Mutating a minibinder against a MoaD/ThiS family protein

The target was a MoaD/ThiS family protein from Dehalococcoidia.

Target sequence: MKAVNNSISGVEEAVAKYTVEMFGLTSVVSGKRKAEMELGENVKLTDIVHGLKKVAPSLAGEVIHRDTDYLMEGFAFNINGRFYSDDRNLVLKESDRIILLAMATIG

Starting binder sequence: SDEVIEMMLENLEEIVEESDITVEEARNFIEGYEEELRARFGEAYDEALRIIRRYLRLAEESSGEEARRHLLRMLAELRRAWRRARR

This is the structural model for those sequences.
């Protein structure tokens, strides 16, 4: 069964827009408040991180490891209010509110 | 790790000021820090909870800019309580 809420049937098959919001240090490093990406089905948090390196490349080496799809220590996603730092298999929905934040890395 | 509370307050304040965060989203954000709030506030955790519950209720009973101001007042009161709790 496909979702045909507001679109032409069949167009919805593989692409949904995901938005990662950034505030504070992550916004400063990326130069953006929002990073948008189009992703397919079964989107995992690591897919979001991978996409961020494409649409906000300044995050690589500062917030995201260059060679992996993991956040550097001291950063985390806040998804619908919940804290996630290392859950690579968390499955996401288009409706999820995804915020990338510096948690507390100075101490 | 004492910087976690300062970072939380700064981040949420910016989110409230710069976005259309709902009261429900703000509550969820704070709930995501529950363990850190308990650990860092220590003996002052009950005061922090009272502040959070009071202003979230006021915000829920409000709308628009009034709700936003309640959220910002919550953060200001939490910041004061945190500064006292730090020692």
């Amino acid at each position: 069964m496909k979702a045909v809420n507001n679109s032409i049937s069949g167009v919805e098959e593989a692409v949904a827009k995901y938005t990662v919001e950034m505030f504070g240090l992550t916004s400063v490093v990326s130069g953006k408040r929002k990073a948008e990406m189009e992703l397919g089905e079964n989107v995992k948090l690591t897919d979001i991180v991978h996409g961020l390196k494409k649409v906000a490349p300044s995050l690589a080496g500062e917030v995201i490891h260059r060679d992996t799809d993991y956040l550097m220590e001291g950063f985390a996603f806040n998804i619908n209010g919940r804290f996630y730092s290392d859950d690579r298999n968390l499955v996401l929905k288009e409706s999820d509110r995804i915020i990338l934040l510096a948690m507390a890395t100075i101490g | 790790s004492d910087e976690v509370i300062e970072m939380m307050l700064e981040n949420l304040e910016e989110i409230v000021e710069e976005s259309d965060i709902t009261v429900e989203e703000a509550r969820n954000f704070i709930e995501g820090y529950e363990e850190e709030l308990r650990a860092r506030f220590g003996e002052a955790y009950d005061e922090a909870l009272r502040i959070i519950r009071r202003y979230l209720r006021l915000a829920e009973e409000s709308s628009g800019e009034e709700a936003r101001r309640h959220l910002l007042r919550m953060l200001a009161e939490l910041r004061r309580a945190w500064r006292r709790a730090r020692r």

All structures and effects on binding described here were predicted by computer, not measured in a laboratory.

1. The first trial changed the binder's Ile15 to Arg, Ser19 to Thr and Glu25 to Ile. Ile15 had rested on target Phe23, while Ser19 hydrogen-bonded to target Arg97 and Glu25 formed a salt bridge with it. The result was a large predicted loss, so the starting design remained the current lead. The variant could not be placed reliably, and no single mutation could be blamed.

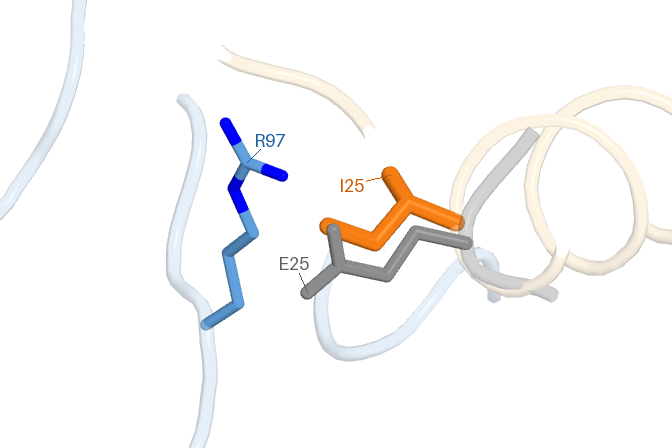
Glu25 to Ile near target Arg97, with the variant overlaid on the earlier pose, the old side chain gray, the new one orange and target residues blue. These views use one predicted model apiece and draw its polar contacts as dashes; the discussion ignores those that don't recur across predictions.

2. Next came Ser1 to Gly, Val4 to Ile and Phe29 to Glu. Ser1 had no stable partner, Val4 grazed target Met103 and Ala104, and Phe29 lay against target Asn78 and Leu101. The modelled interface deteriorated, and the variant was dropped. The binder sat differently, with Ile4 against target Phe23 and Arg97, and Glu29 at target Gly24 and Leu25. Replacing an aromatic ring with a charge may have removed an anchor.

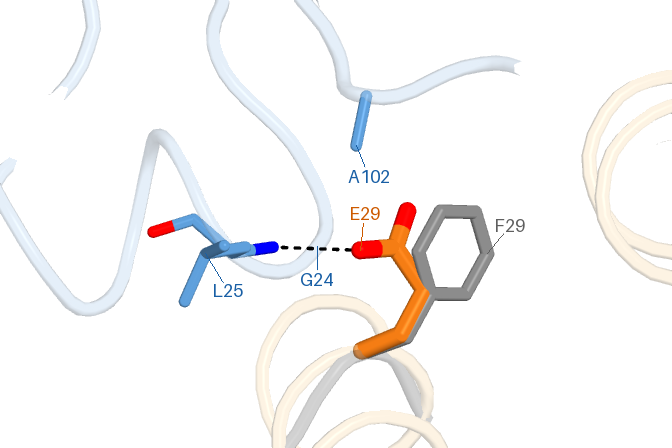
Phe29 to Glu with target Gly24, Leu25 and Ala102, the old binder overlaid on the new pose.

3. This trial paired Glu3 to Gln, in helix 1, with Glu25 to Ile, in helix 2. Glu3 had brushed target Met103 and Ala104, and Glu25 held the salt bridge to target Arg97. The modelled interface improved, making this the current lead. Gln3 grazed target Thr105, and Ile25 settled against target Asn80. Nonpolar packing may have outweighed the salt bridge, though the two mutations were not separated.

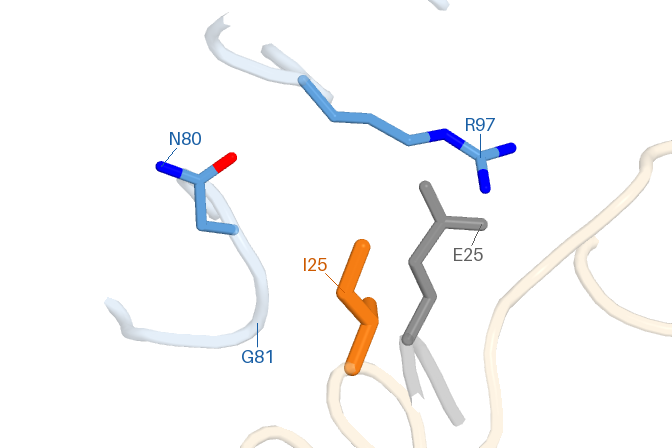
Glu25 to Ile beside target Asn80, Gly81 and Arg97.

4. Glu18 to Lys reversed the charge of a helix 1 residue that leaned on target Arg33. A predicted gain followed, and the mutation was carried forward. Lys18 kept that contact and added a hydrogen bond from its own backbone, while binder Glu14 lost its salt bridge to the same arginine. The new bond may have helped, but charge pairing did not explain the result.

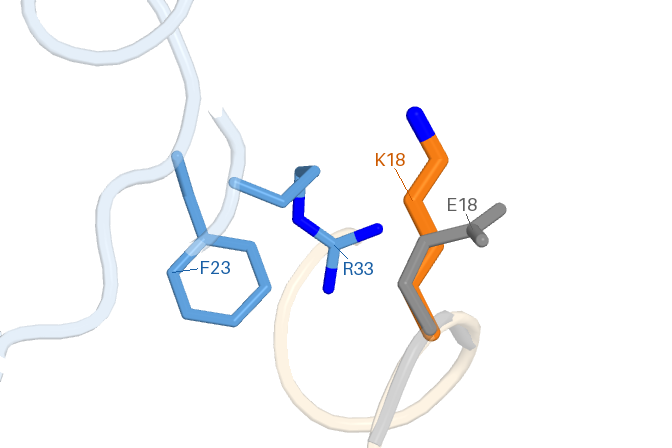
Glu18 to Lys with target Phe23 and Arg33.

5. Glu14 to Gln, Lys18 to Pro and Asp20 to Ala came together. Glu14 had touched target Phe23 and bonded to the target's Gly24 backbone, Lys18 engaged target Arg33, and Asp20 skimmed target Arg97. The modelled interface deteriorated sharply, and the set was discarded. No dependable arrangement emerged. Proline, which lacks a backbone amide hydrogen, may have distorted the end of helix 1.

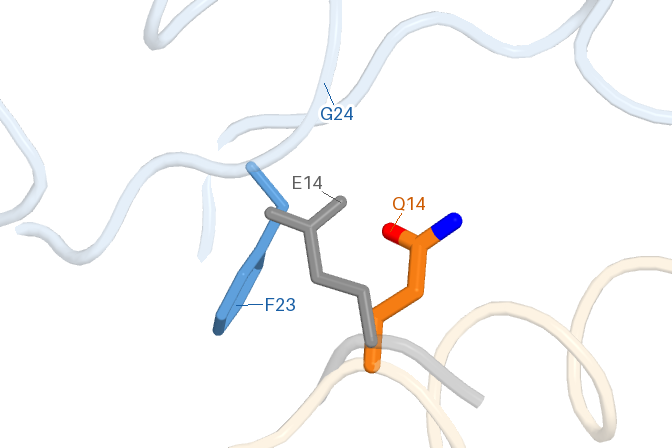
Glu14 to Gln near target Phe23 and Gly24.

6. Ile25 to Val removed one carbon from a side chain lying against target Asn80 and Arg97. This brought a predicted loss, so isoleucine stayed. Valine still reached the asparagine but no longer rested on the arginine, suggesting that the extra length mattered.

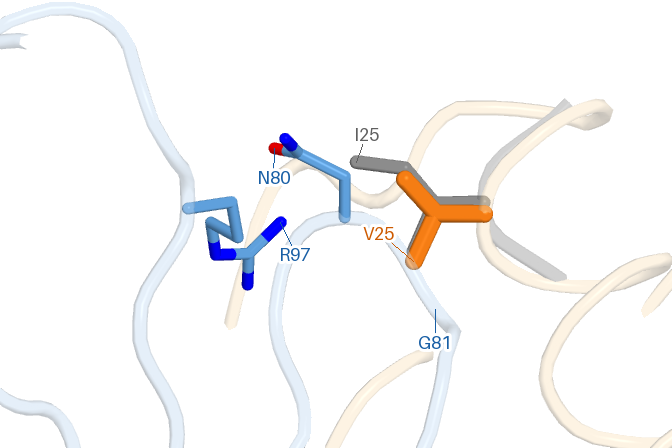
Ile25 to Val beside target Asn80, Gly81 and Arg97.

7. Ile25 to Ala shortened the same neighbour of target Asn80 and Arg97 to a methyl group. The predicted loss was large, and the current lead stood. Alanine only grazed target Gly81, and the binder shifted. Together with valine, this suggested that bulk here helped seat helix 2.

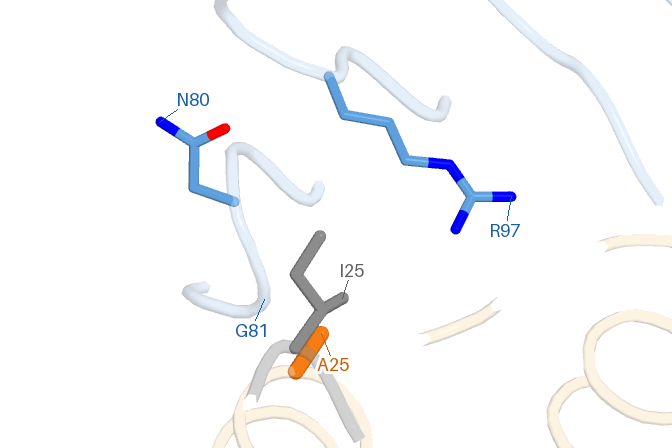
Ile25 to Ala with target Asn80, Gly81 and Arg97.

8. Asn28 to Tyr altered a helix 2 residue that hydrogen-bonded to the target's Asn80 backbone and lay against target Gly81 and Arg82. Predicted binding was essentially unchanged, and Asn28 was retained. Tyrosine lost the bond but kept both packing partners, while binder Ile25 gained contact with target Gly81. Packing may have made up for the missing bond.

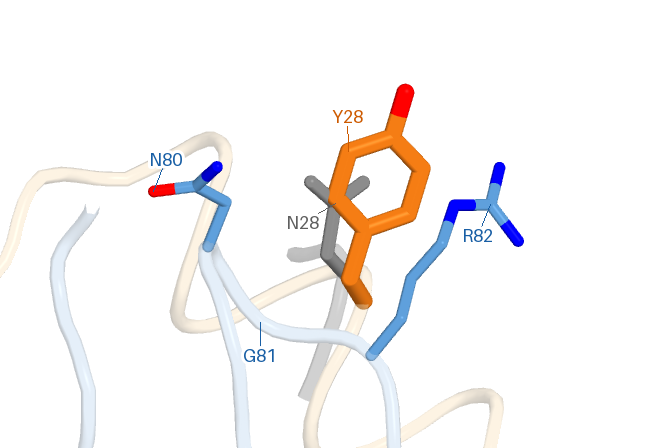
Asn28 to Tyr against target Asn80, Gly81 and Arg82.

9. The next trial combined Asp20 to Gln, Ile25 to Gln and Gly32 to Leu. Asp20 had brushed target Arg97, Ile25 pressed on target Asn80 and Arg97, and Gly32 had no lasting contact. The modelled interface deteriorated greatly, and nothing was kept. No reliable placement was found. A polar side chain at 25 or crowding at 32 could have contributed.

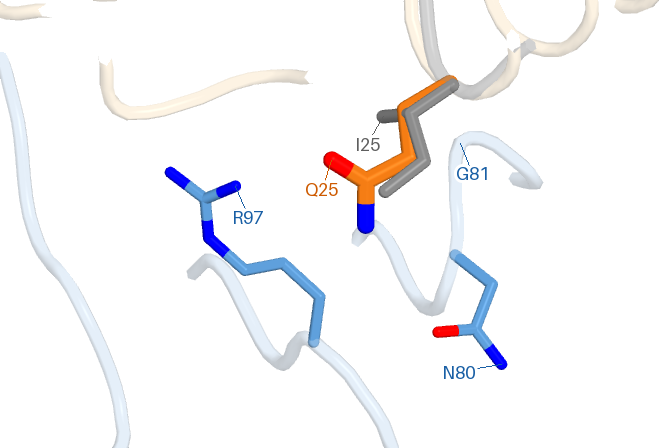
Ile25 to Gln, overlaid on the earlier pose, with target Asn80, Gly81 and Arg97.

10. Glu14 to Val and Asn28 to Asp affected both contacting helices. Glu14 had met target Phe23 and Gly24, and Asn28 the target stretch from Asn80 to Arg82. A large predicted loss ruled the pair out. The binder's position became uncertain, perhaps because two hydrogen bonds to the target's backbone were disturbed at once.

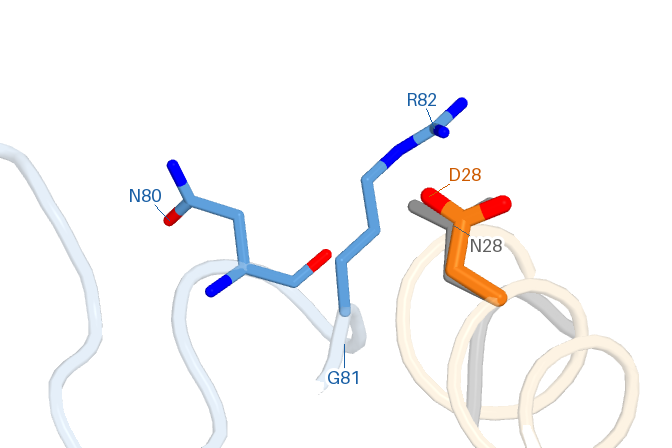
Asn28 to Asp, overlaid on the earlier pose, with target Asn80, Gly81 and Arg82.

11. Asn11 to Gly, Asp20 to Glu and Phe29 to Ile followed. Asn11 had bonded to the target's Ala102 backbone, and Asp20 skimmed target Arg97. Phe29 covered target Asn78, Phe83 and Leu101 and shared a backbone hydrogen bond with target Gly81. The modelled interface deteriorated severely, and the current lead held. No trustworthy complex emerged, but glycine can loosen a helix, and isoleucine lacks phenylalanine's broad face.

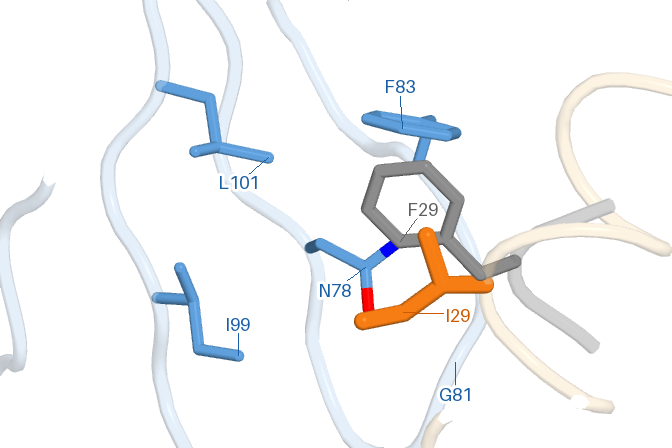
Phe29 to Ile among target Asn78, Gly81, Phe83, Ile99 and Leu101.

12. This trial changed Asn11 to Phe, Ile15 to Val and Ile25 to Met. On the target, Asn11 had bonded to Ala102, Ile15 touched Phe23, Ile99 and Leu101, and Ile25 met Asn80 and Arg97. The variant was dropped after a large predicted loss. Met25 kept both partners, but Phe11 gave up the hydrogen bond and lay on target Leu101, which binder Val15 and Phe29 no longer reached. The new ring may have displaced them.

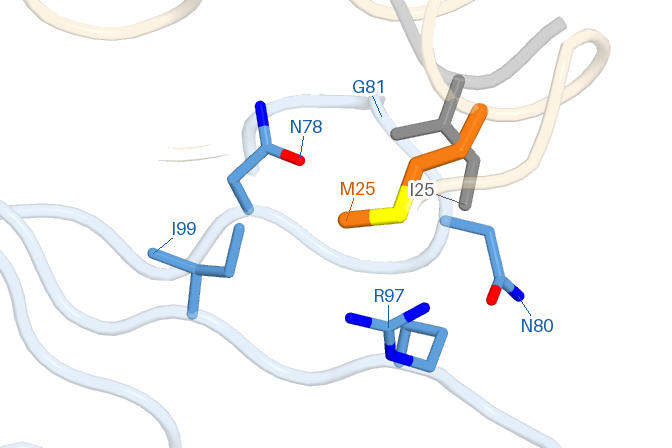
Ile25 to Met with target Asn78, Asn80, Gly81, Arg97 and Ile99.

13. Ile21 to Glu, Asn28 to Gln and Phe29 to Asn were tried together. Ile21 had grazed target Arg97, while the other two covered target Asn78, Asn80 through Phe83, and Leu101. The modelled interface deteriorated markedly, and none was adopted. Glu21 formed a salt bridge with target Arg97 and Asn29 bonded to target Asn78, but the binder shifted and lost its bonds to target Gly24 and Ala102. New polar contacts apparently could not replace the original fit.

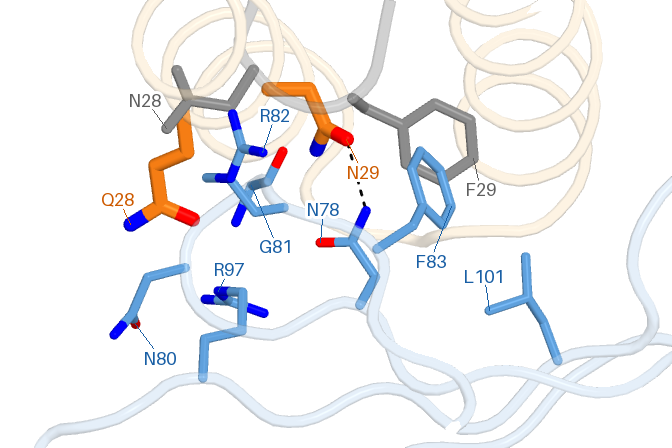
Phe29 to Asn and Asn28 to Gln with target Asn78, Asn80, Gly81, Arg82, Phe83, Arg97 and Leu101.

14. Next were Gln3 to Leu, Val4 to Ala and Ile21 to Pro. Gln3 had rested on target Thr105, Val4 had no regular partner, and Ile21, in the loop, brushed target Arg97. A predicted gain made this the current lead. Leu3 lay against target Ala104, which Ala4 lightly touched. Pro21 made no stable contact, but binder Ser19 gained a hydrogen bond to target Glu21. Nonpolar packing, alanine's preference for helices or a stiffer loop could each have helped.

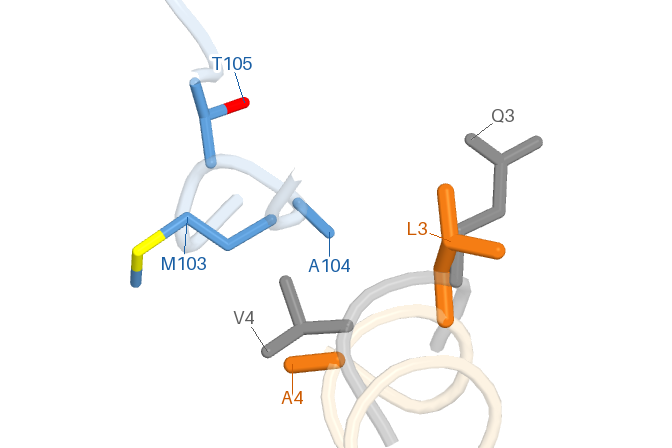
Gln3 to Leu and Val4 to Ala near target Met103, Ala104 and Thr105.

15. Met7 to Gln was combined with Ser19 to Ala and Tyr55 to His. Met7 had stretched along target Ala102 to Ala104, Ser19 bonded to target Glu21 and Arg97, and Tyr55, in helix 3, had no steady target partner. The modelled interface deteriorated, leaving the current lead in place. Gln7 lost target Ala102, Ala19 lacked the hydroxyl for serine's bonds, and binder Asp20 lost its backbone bond to target Arg97. Any of these might have mattered.

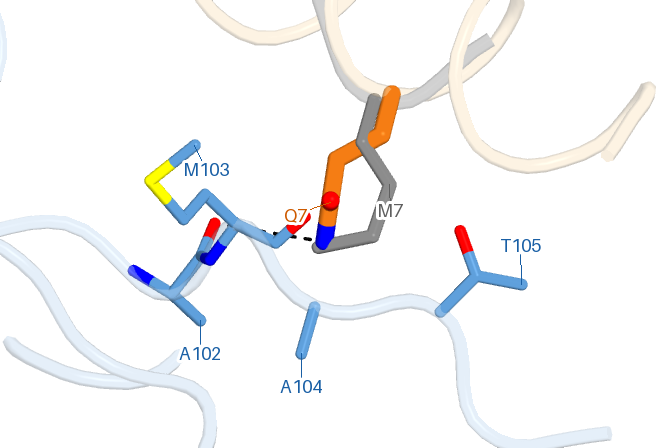
Met7 to Gln along target Ala102, Met103, Ala104 and Thr105.

16. Lys18 to Gly, Ser19 to Ala and Asp20 to Glu changed the junction of helix 1 and the loop. Lys18 had bonded to target Arg33, Ser19 to target Glu21 and Arg97, and Asp20 to target Arg97. The predicted loss was large, and all three were discarded. Those bonds vanished, as did the ones to target Gly24 and Ala102, although binder Glu14 regained its salt bridge. This junction may therefore have helped align the whole helix.

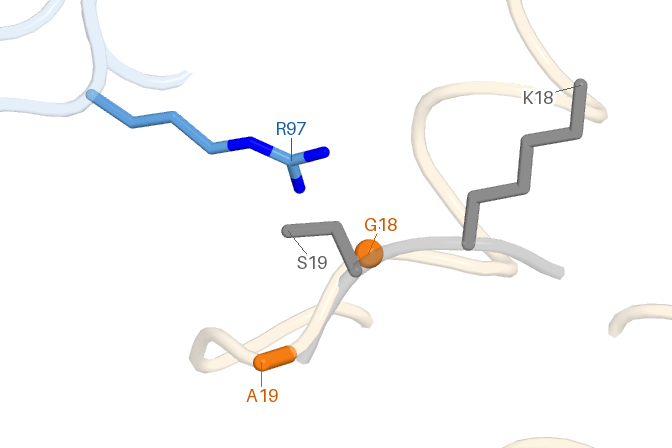
Ser19 to Ala and Lys18 to Gly near target Arg97, the old binder overlaid on the new pose.

17. Another trial made Leu3 to Val, Lys18 to Arg and Tyr33 to Glu. The old residues had contacted target Ala104, Arg33 and Phe83, respectively. The modelled interface deteriorated steeply, and the variant was set aside. It had no convincing placement. Putting a charge where two aromatic rings had met was a plausible cause, though untested alone.

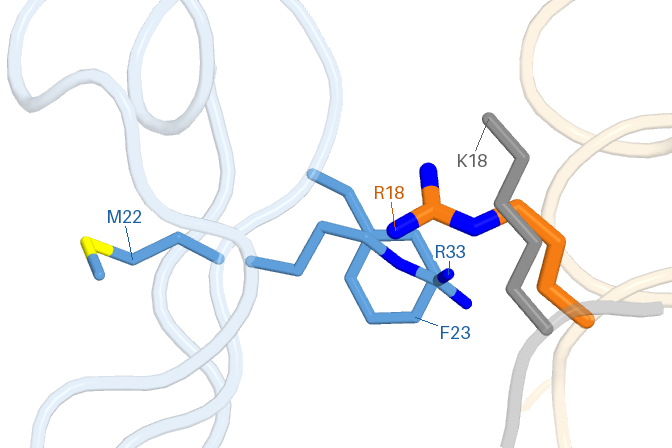
Lys18 to Arg with target Met22, Phe23 and Arg33.

18. Ile25 to His put an imidazole ring in place of the side chain touching target Asn80 and Arg97. There was a large predicted loss, and isoleucine remained. The binder could not be positioned with confidence. A flat, polar ring probably fitted this site less well than a branched hydrocarbon.

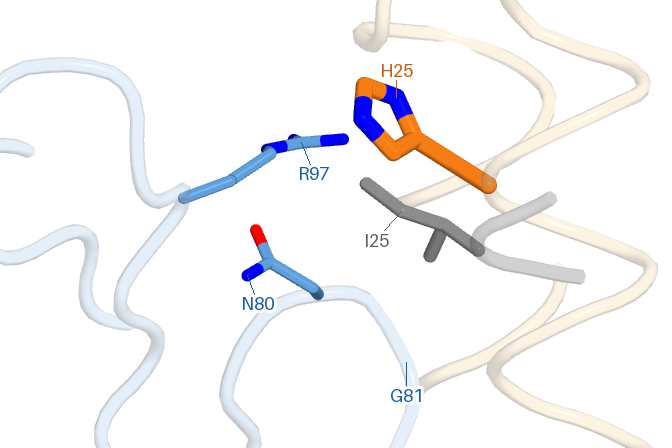
Ile25 to His beside target Asn80, Gly81 and Arg97.

19. Asn28 to Asp was tried alone. Asn28 had lain against target Gly81 and Arg82, bonding to that arginine and to the target's Asn80 backbone. The modelled interface deteriorated greatly, so asparagine stayed. Aspartate kept only the contact with target Gly81, and binder Lys18 came close to the like-charged target Arg33. Despite the neighbouring arginine, a negative group unable to donate a hydrogen bond may have been poorly suited to lie against the target's backbone.

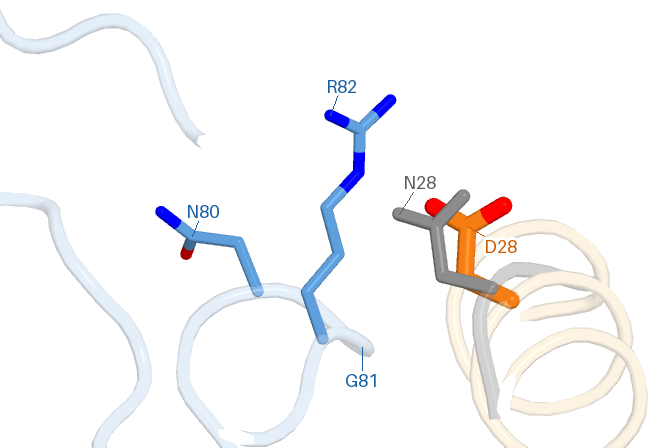
Asn28 to Asp with target Asn80, Gly81 and Arg82.

The best design came from trial 14 and represented a large predicted gain over the start, with a confidently modelled interface. Its net mutations were Glu3 to Leu, Val4 to Ala, Glu18 to Lys, Ile21 to Pro and Glu25 to Ile.

Final binder sequence: SDLAIEMMLENLEEIVEKSDPTVEIARNFIEGYEEELRARFGEAYDEALRIIRRYLRLAEESSGEEARRHLLRMLAELRRAWRRARR

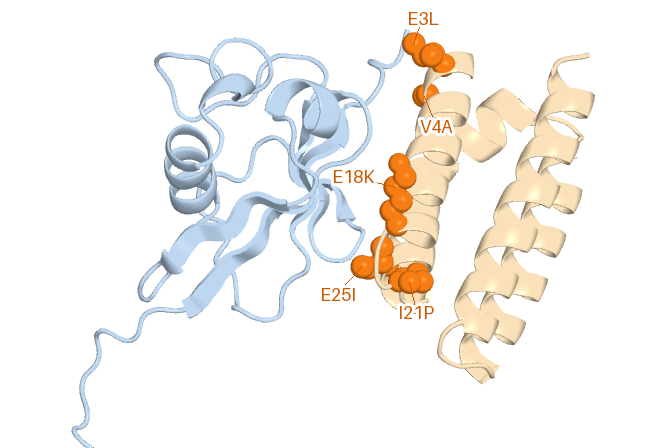
The final complex, with the target pale blue, the binder pale orange and side chains differing from the start as orange spheres.

The predictions favored two helices with nonpolar contacts, aligned by hydrogen bonds to the target's backbone. On helix 1, Leu3 and Met7 covered target Ala102 to Ala104, and Ile15 met target Phe23 and Ile99. Binder Asn11 and Glu14 bonded to target Ala102 and Gly24. Lysine was preferred to glutamate at binder position 18, and the loop held target Glu21 and Arg97 through the Ser19 hydroxyl and Asp20 backbone.

On helix 2, single mutations gave the clearest guidance. Position 25 favored isoleucine over smaller side chains or histidine, and position 28 accepted neutral asparagine or tyrosine but not aspartate. The aromatic Phe29 and Tyr33 covered the patch around target Phe83, though their importance was inferred from combined mutations. With that same caution, the predictions argued against charges at binder positions 15, 29 and 33, against glycine or proline at the helical positions tried, and against giving up packing merely to gain a salt bridge.